Tuning a minibinder against a putative pterin-4-alpha-carbinolamine dehydratase

The target is a putative pterin-4-alpha-carbinolamine dehydratase from Corynebacterium tapiri.

Target sequence: MPPRLRGMTAEDLGAFEEVDGLLVADFETTDFNQGVKFVVAIGEAADKADHHPDVLLAYNSVTVTLKSHDVDAITSRDHRMARTITELHSAL

Starting binder sequence: MKNRAYVFEVELGDGRILEVNLILKSSGKYDFKAFVQDKNGKYVRVKNPELQEDFKEFLLKAAKSKEDFKKLSDEEIFEIMQFRVERILKLLQ

Predicted complex (target, then binder):
Amino acid sequence: MPPRLRGMTAEDLGAFEEVDGLLVADFETTDFNQGVKFVVAIGEAADKADHHPDVLLAYNSVTVTLKSHDVDAITSRDHRMARTITELHSAL
Amino acid sequence: MKNRAYVFEVELGDGRILEVNLILKSSGKYDFKAFVQDKNGKYVRVKNPELQEDFKEFLLKAAKSKEDFKKLSDEEIFEIMQFRVERILKLLQ
């Protein structure tokens, strides 16, 4: 069968930036407990998507790092998770 | 313009998916990569230096020798990516 277009998407990465093959975002939080709630929400979304970030919880911020470890690079899986996490932060 | 991510996906006709990813940064820098997802859903990176150099040269020409990718619309970016799909498919032979 000939090759066929499956899809084309464009998305804002929001707070995420590409740094050395990683997507990295530093999200501000109002206090430590808001950060805990944010991390819980991230965990739920990650399990649902079967795609997991690295997360650092600090006093007034949550730092999130994404990469597809199977190919040691950023893939569409990372783009989708970055969008989800950005939306979760906005909903706090 | 904030950082944007572009994904172009092609079904290869044998059950595999080609995924072409472009990240454009607000700085004007970019990251371009291609992957093949096999029939089992496993990703393999397309590591071809010609692909990276060829895409870089083409994107810069489309931006008129300036690193001002902010002036390219999403449609223009997809046209660049689509135009290069034929080239990418040849490299996968």

All structures and effects on binding described here are computed, and none has been measured.

The first step is I17Q, on the binder's second strand, where Ile17 rests against the target's Arg6. The design ranks far worse, and the starting sequence remains the running best. No reliable binding arrangement emerges. Isoleucine may cover the hydrocarbon part of the arginine, or support its own strand, better than polar glutamine does.

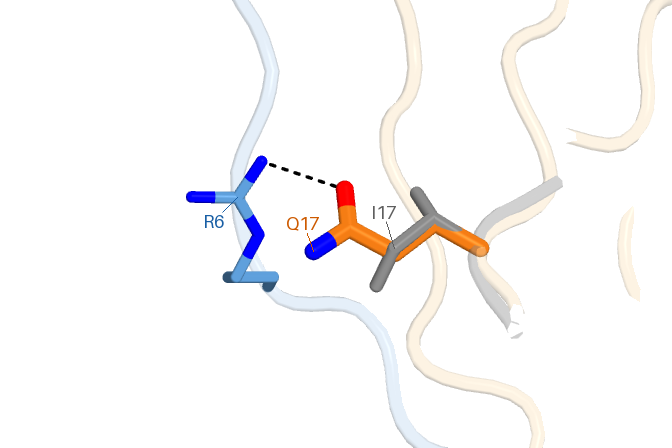
I17Q beside the target's Arg6, with the old side chain gray, the new one orange and target residues blue. In every panel, a dashed line is a polar contact in that particular model; a bond that most other predictions lack is treated as absent in the text.

Next come E9I and L12F, both on the first strand. Glu9 forms backbone hydrogen bonds with the target's Arg6 and Gly7 and lies against Arg6, while Leu12 only grazes the target's Met1 and Pro3. Predicted affinity is lower, so neither swap is kept. Ile9 preserves those contacts and Phe12 settles against Pro3, but the binder's Ile17 loses Arg6. Removing an acid beside that arginine may hurt, though the two effects cannot be separated.

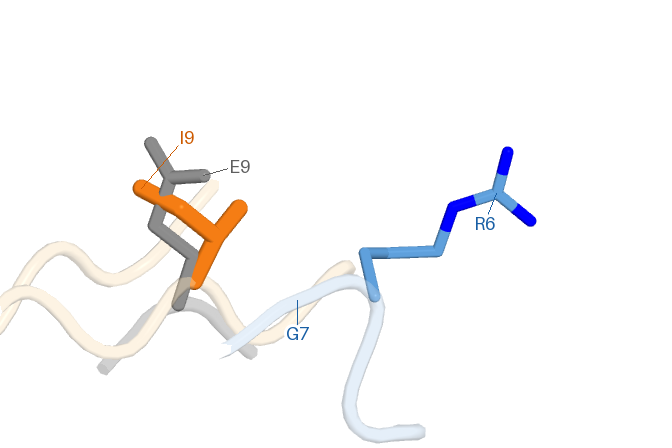
E9I with the target's Arg6 and Gly7.

The following step combines E11N and Y43W. On the first strand, Glu11 pairs its backbone with the target's Arg4 and touches Arg6. On the fourth, Tyr43 lies against the target's Thr75 and Arg77. This variant ranks worse and is dropped. Asn11 keeps the backbone bond but loses Arg6, and Trp43 retains only Arg77. Either loss could contribute.

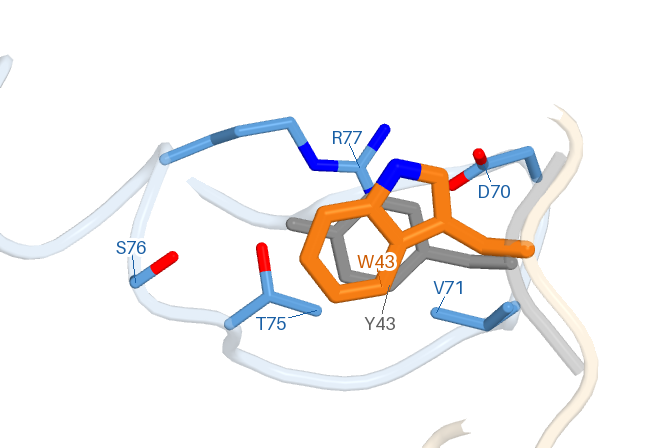
Y43W with the target's Asp70, Val71, Thr75, Ser76 and Arg77.

E9W and E19D are then tried together. The binder's Glu9 sits by the target's Arg6, and Glu19, on the second strand, hydrogen-bonds to the backbone and side chain of the target's Ser76. The result is expected to be a much weaker binder and is set aside. Its placement on the target is uncertain. Bulky tryptophan might crowd the paired strands, but this step alone cannot assign the cause.

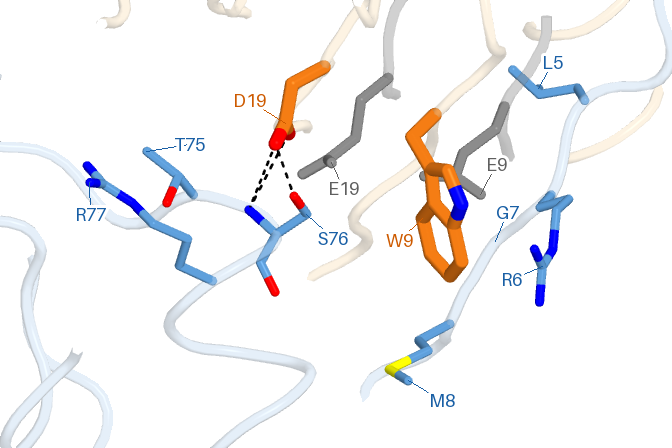
E9W and E19D near the target's Arg6, Gly7 and Ser76.

E9Q removes the binder's charge beside the target's Arg6, and it comes with L89Y in the second helix, where Leu89 touches the target's Pro3. The pair ranks worse than the running best. Gln9 keeps its backbone bonds but no longer lies against Arg6. Tyr89 still meets Pro3 and adds a hydrogen bond to the backbone of the target's Met1. An extra hydrogen bond need not mean an overall gain, and the missing acid is again a suspect.

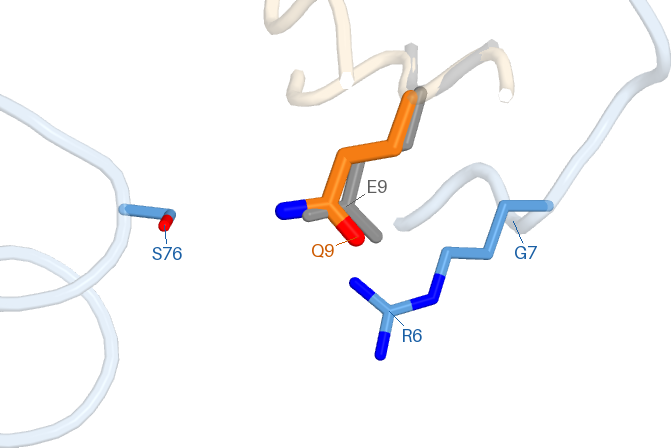
E9Q with the target's Arg6, Gly7 and Ser76.

I23S shrinks a second-strand residue that nestles against the target's Glu18 and Ile74. Predicted affinity falls, and Ile23 stays. Ser23 hydrogen-bonds to Glu18 but gives up the packing, while the binder's Lys25 and Arg4 lose their salt bridges to the target's Glu18 and Asp12. A small polar group probably cannot replace the surface that isoleucine buries.

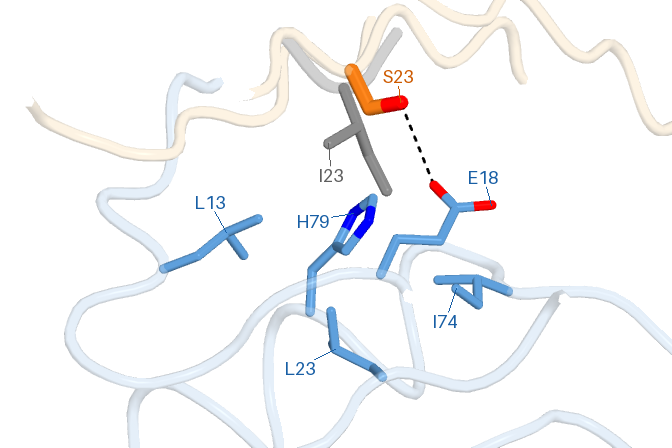
I23S among the target's Leu13, Glu18, Ile74 and His79.

The next step pairs I17L with E19I, changing the binder's contacts with the target's Arg6 and Ser76, respectively. It ranks far worse and is discarded. The prediction finds no dependable way to dock it. Isoleucine cannot make the side-chain hydrogen bonds of Glu19, which is one plausible cause, although leucine's different branching could also matter.

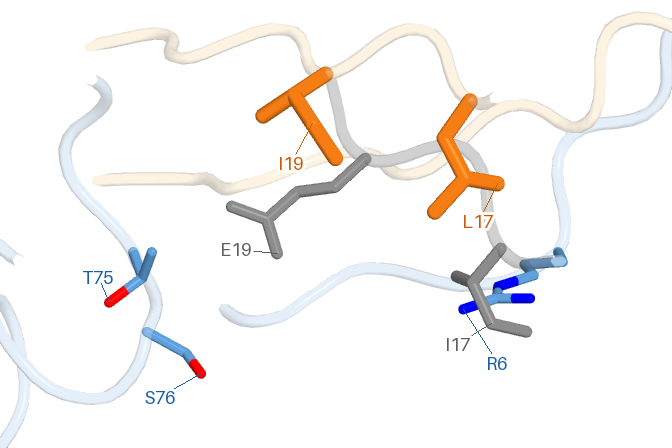
E19I and I17L with the target's Arg6, Thr75 and Ser76.

A5N alters the first strand, where Ala5 bonds to the backbone of the target's Glu11 and touches Leu13 and His79. A weaker binder is expected, so the alanine remains. Asn5 keeps Glu11 and Leu13 but loses His79, and the binder's nearby Asn3 lets go of Leu13. A larger side chain here seems to disturb the neighboring start of the chain.

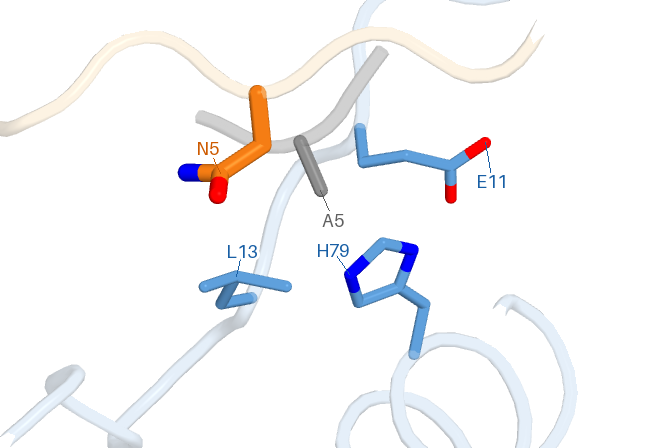
A5N with the target's Glu11, Leu13 and His79.

E19Y, on its own, puts an aromatic ring in place of the binder acid that hydrogen-bonds to the target's Ser76. Predicted affinity is much lower, and the swap is rejected. The complex cannot be modelled with confidence. Tyrosine has a hydroxyl, but its size and geometry probably prevent it from standing in for a carboxylate.

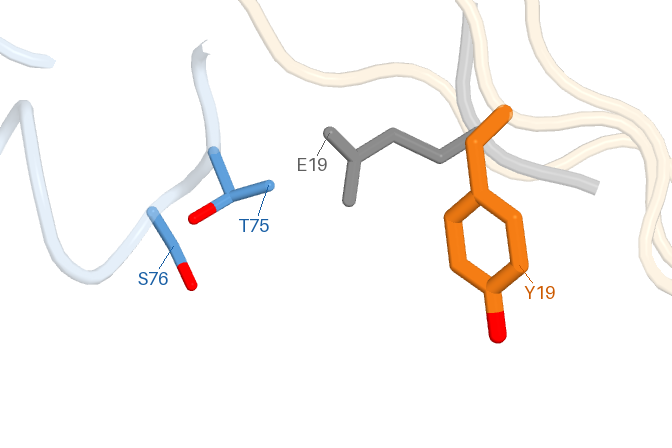
E19Y beside the target's Thr75 and Ser76.

E11R reverses the charge of the binder residue that pairs with the target's Arg4 and touches Arg6. This design ranks far worse and goes no further. Arg11 holds no lasting contact, the binder shifts, and its Asn3 loses the target's Leu13. Repulsion from the two target arginines is a likely reason.

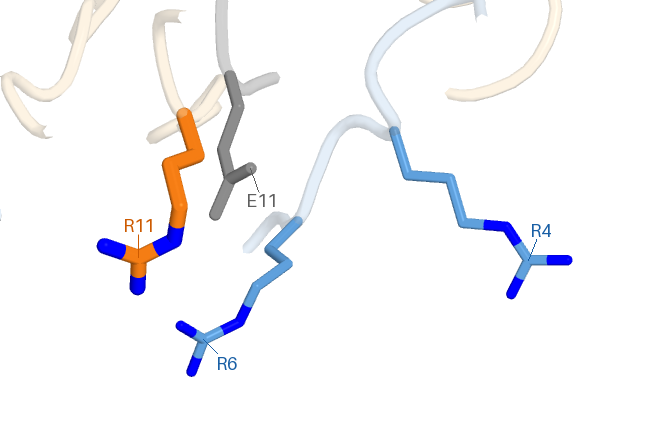
E11R with the target's Arg4 and Arg6.

M1S and N3S change the binder's opening loop. Met1 has no stable partner, while Asn3 touches the target's Leu13 and bonds to its backbone. The design ranks better and becomes the running best, carrying both swaps forward. Ser1 brushes the target's Glu17, and Ser3 keeps the backbone bond without the packing. Small polar residues may suit this exposed end, but the contacts explain little and neither swap can be credited alone.

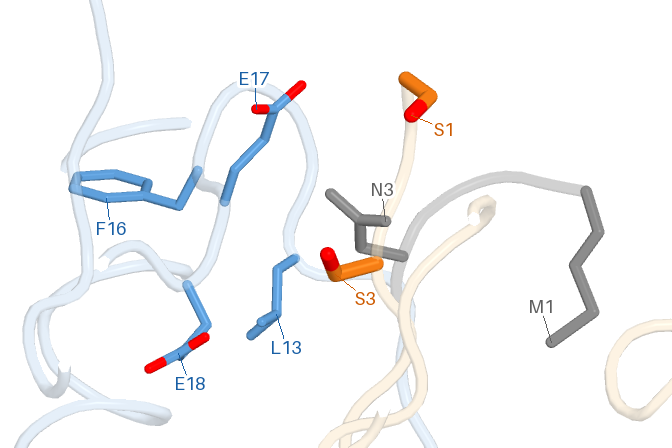
N3S and M1S near the target's Leu13, Phe16, Glu17 and Glu18.

S26P follows, in the loop after the second strand, where Ser26 makes no persistent target contact. The variant is expected to be a stronger binder, and Pro26 joins the two serines in the running best. The proline does not engage the target either. However, the binder's Ser1 now hydrogen-bonds to the target's Gly14 backbone and to Glu17, and Ser3 rests on Leu13, while Ala5 loses its packing with Leu13 and His79. Proline restricts backbone motion, so it may help indirectly by steadying this end of the binder.

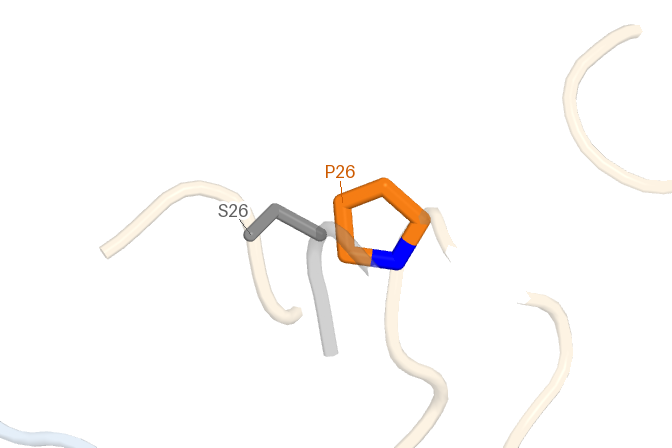
S26P, with no target residue near enough to be drawn.

Y43R replaces a binder tyrosine that now hydrogen-bonds to the target's Ser76 as well as touching Thr75 and Arg77. Predicted affinity drops sharply, so Tyr43 is retained. Arg43 forms a salt bridge with the target's Asp70 and hydrogen bonds with Ser68 and Thr75, but it loses Ser76 and brings a positive charge close to Arg77. The binder's Ser1 also releases the target's Gly14 and Glu17. These costs apparently outweigh the new bonds.

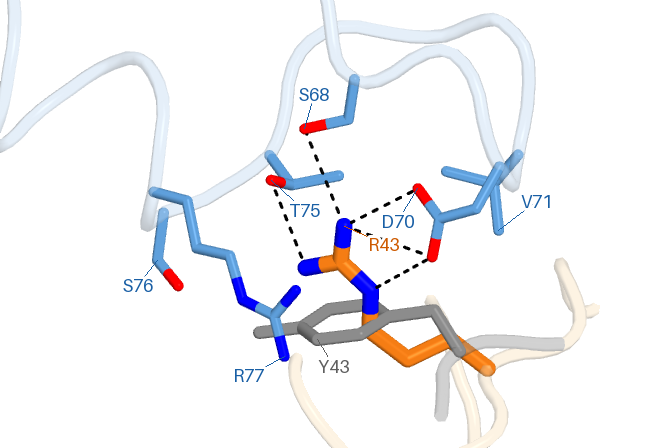
Y43R among the target's Ser68, Asp70, Thr75, Ser76 and Arg77.

The same swap, Y43R, is then tried on the running best together with Q82M. Gln82 lies in the second helix and has no steady hold on the target. The combination ranks worse, though by less than Y43R alone, and is not adopted. Arg43 repeats its contacts, including the close approach to the target's Arg77, and Met82 finds no lasting partner. The methionine seems to soften the penalty, for reasons the contacts leave unclear.

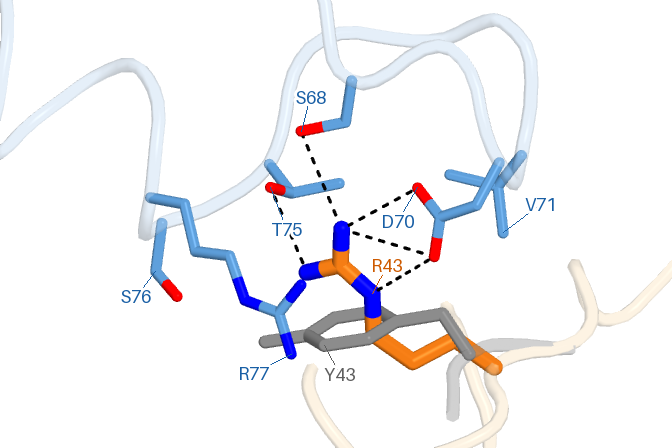
Y43R with the target's Ser68, Asp70, Thr75, Ser76 and Arg77.

E19D now appears alone, shortening the binder acid that grips the target's Ser76. Predicted affinity is essentially unchanged, and the running best keeps Glu19. Asp19 makes the same hydrogen bonds, so the carboxylate seems to matter more than its reach. This points to tryptophan as the likelier problem in the earlier E9W and E19D pair, although that was built on the starting sequence.

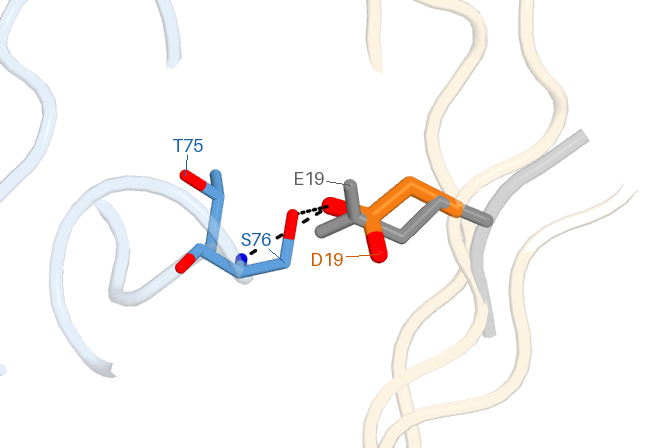
E19D beside the target's Thr75 and Ser76.

E9Y and E19Y exchange two binder acids for rings. In the running best, Glu9 forms a salt bridge with the target's Arg6, and Glu19 still holds Ser76. A far weaker binder is expected, and both swaps are dropped. No trustworthy complex is obtained. E19Y alone did much the same earlier, so little can be learned about Tyr9.

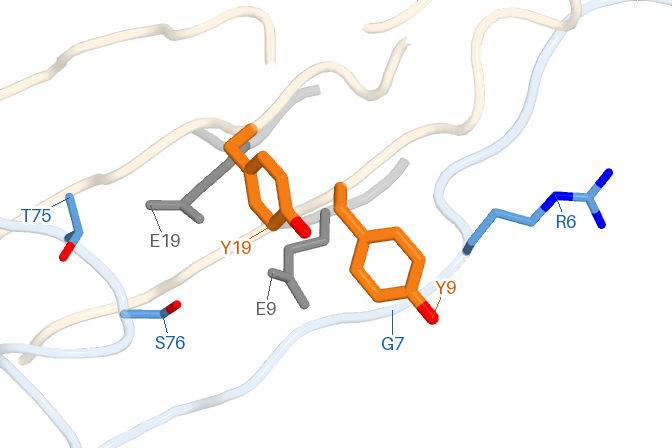
E9Y and E19Y with the target's Arg6, Gly7, Thr75 and Ser76.

K33V changes the third strand, where Lys33 leans on the target's Ala73. The design ranks far worse, leaving the lysine in place. Val33 has no stable target contact, and the binder's Ser1 loses the target's Gly14 and Glu17. Valine is probably too short to reach Ala73, though that hardly accounts for so large a drop.

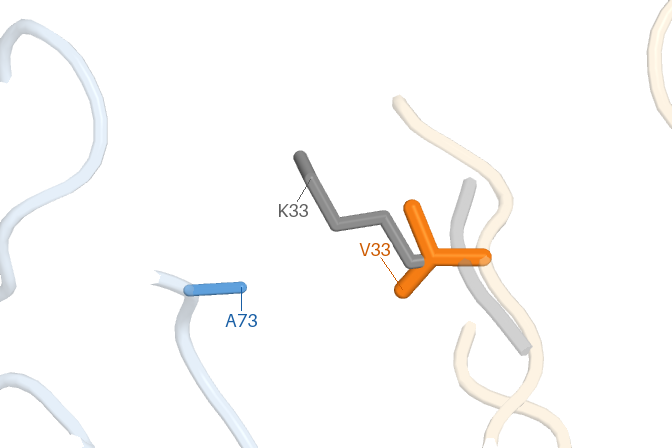
K33V with the target's Ala73.

A5V enlarges a binder residue whose remaining contact is its backbone bond to the target's Glu11. Predicted affinity goes down, and Ala5 stays. Val5 keeps the bond and adds packing with the target's Leu13 and His79, but the binder's Ser1 loses Gly14 and Glu17. As with asparagine, extra bulk here seems to unsettle the opening loop.

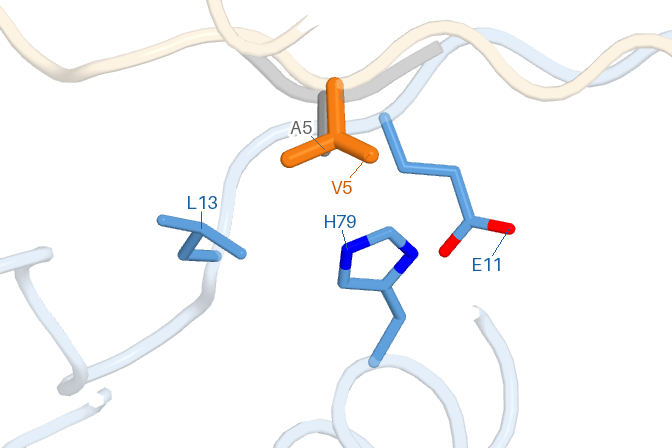
A5V with the target's Glu11, Leu13 and His79.

R4M removes a charge from the first strand, where the binder's Arg4 lies along the target's Ala10 and Glu11 and forms a salt bridge with Asp12. This variant ranks worse and is not kept. Met4 touches Glu11 and Asp12 but loses Ala10, and the binder's Ser1 again detaches. Methionine offers length without charge, so the missing salt bridge is a probable cause.

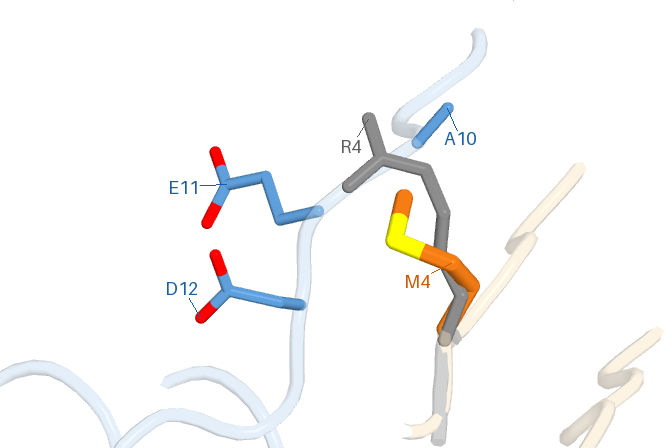
R4M with the target's Ala10, Glu11 and Asp12.

The overall best design carries M1S, N3S and S26P. It ranks far better than the start, and its interface is predicted with confidence.

Final binder sequence: SKSRAYVFEVELGDGRILEVNLILKPSGKYDFKAFVQDKNGKYVRVKNPELQEDFKEFLLKAAKSKEDFKKLSDEEIFEIMQFRVERILKLLQ

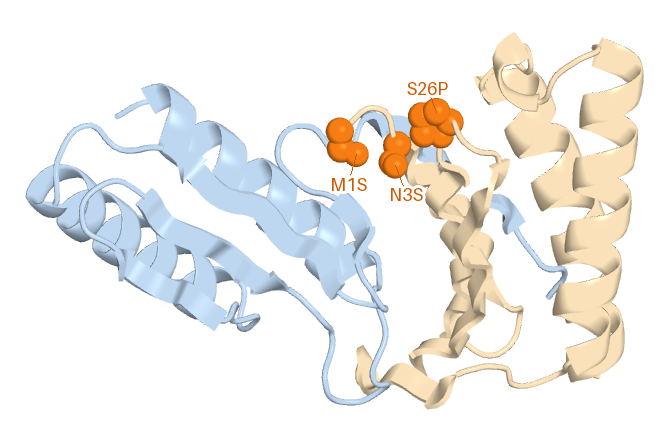
The final complex, with the target pale blue, the binder pale orange and the side chains that differ from the start as orange spheres.

The predictions favor a binder whose first strand pairs, backbone to backbone, with the target from Arg4 to Glu11. Along that strand they favor acids at binder positions 9 and 11 near the target's arginines, arginine at 4 facing Asp12, and a small alanine at 5. Elsewhere on the binder, they prefer isoleucine at 17 against the target's Arg6, either acid at 19 for Ser76, isoleucine at 23 against Ile74, a long lysine at 33 reaching Ala73, and tyrosine at 43 across Thr75 to Arg77. The binder's Phe8, Phe35 and Phe78 also pack into the interface but were never varied.

The predicted gains come from the edges, with serines at binder positions 1 and 3, tested as a pair, and proline at 26. The predictions disfavor positive charge beside the target's Arg4, Arg6 or Arg77, a ring at binder position 19, added bulk at 5, and small polar groups in place of nonpolar packing at 23.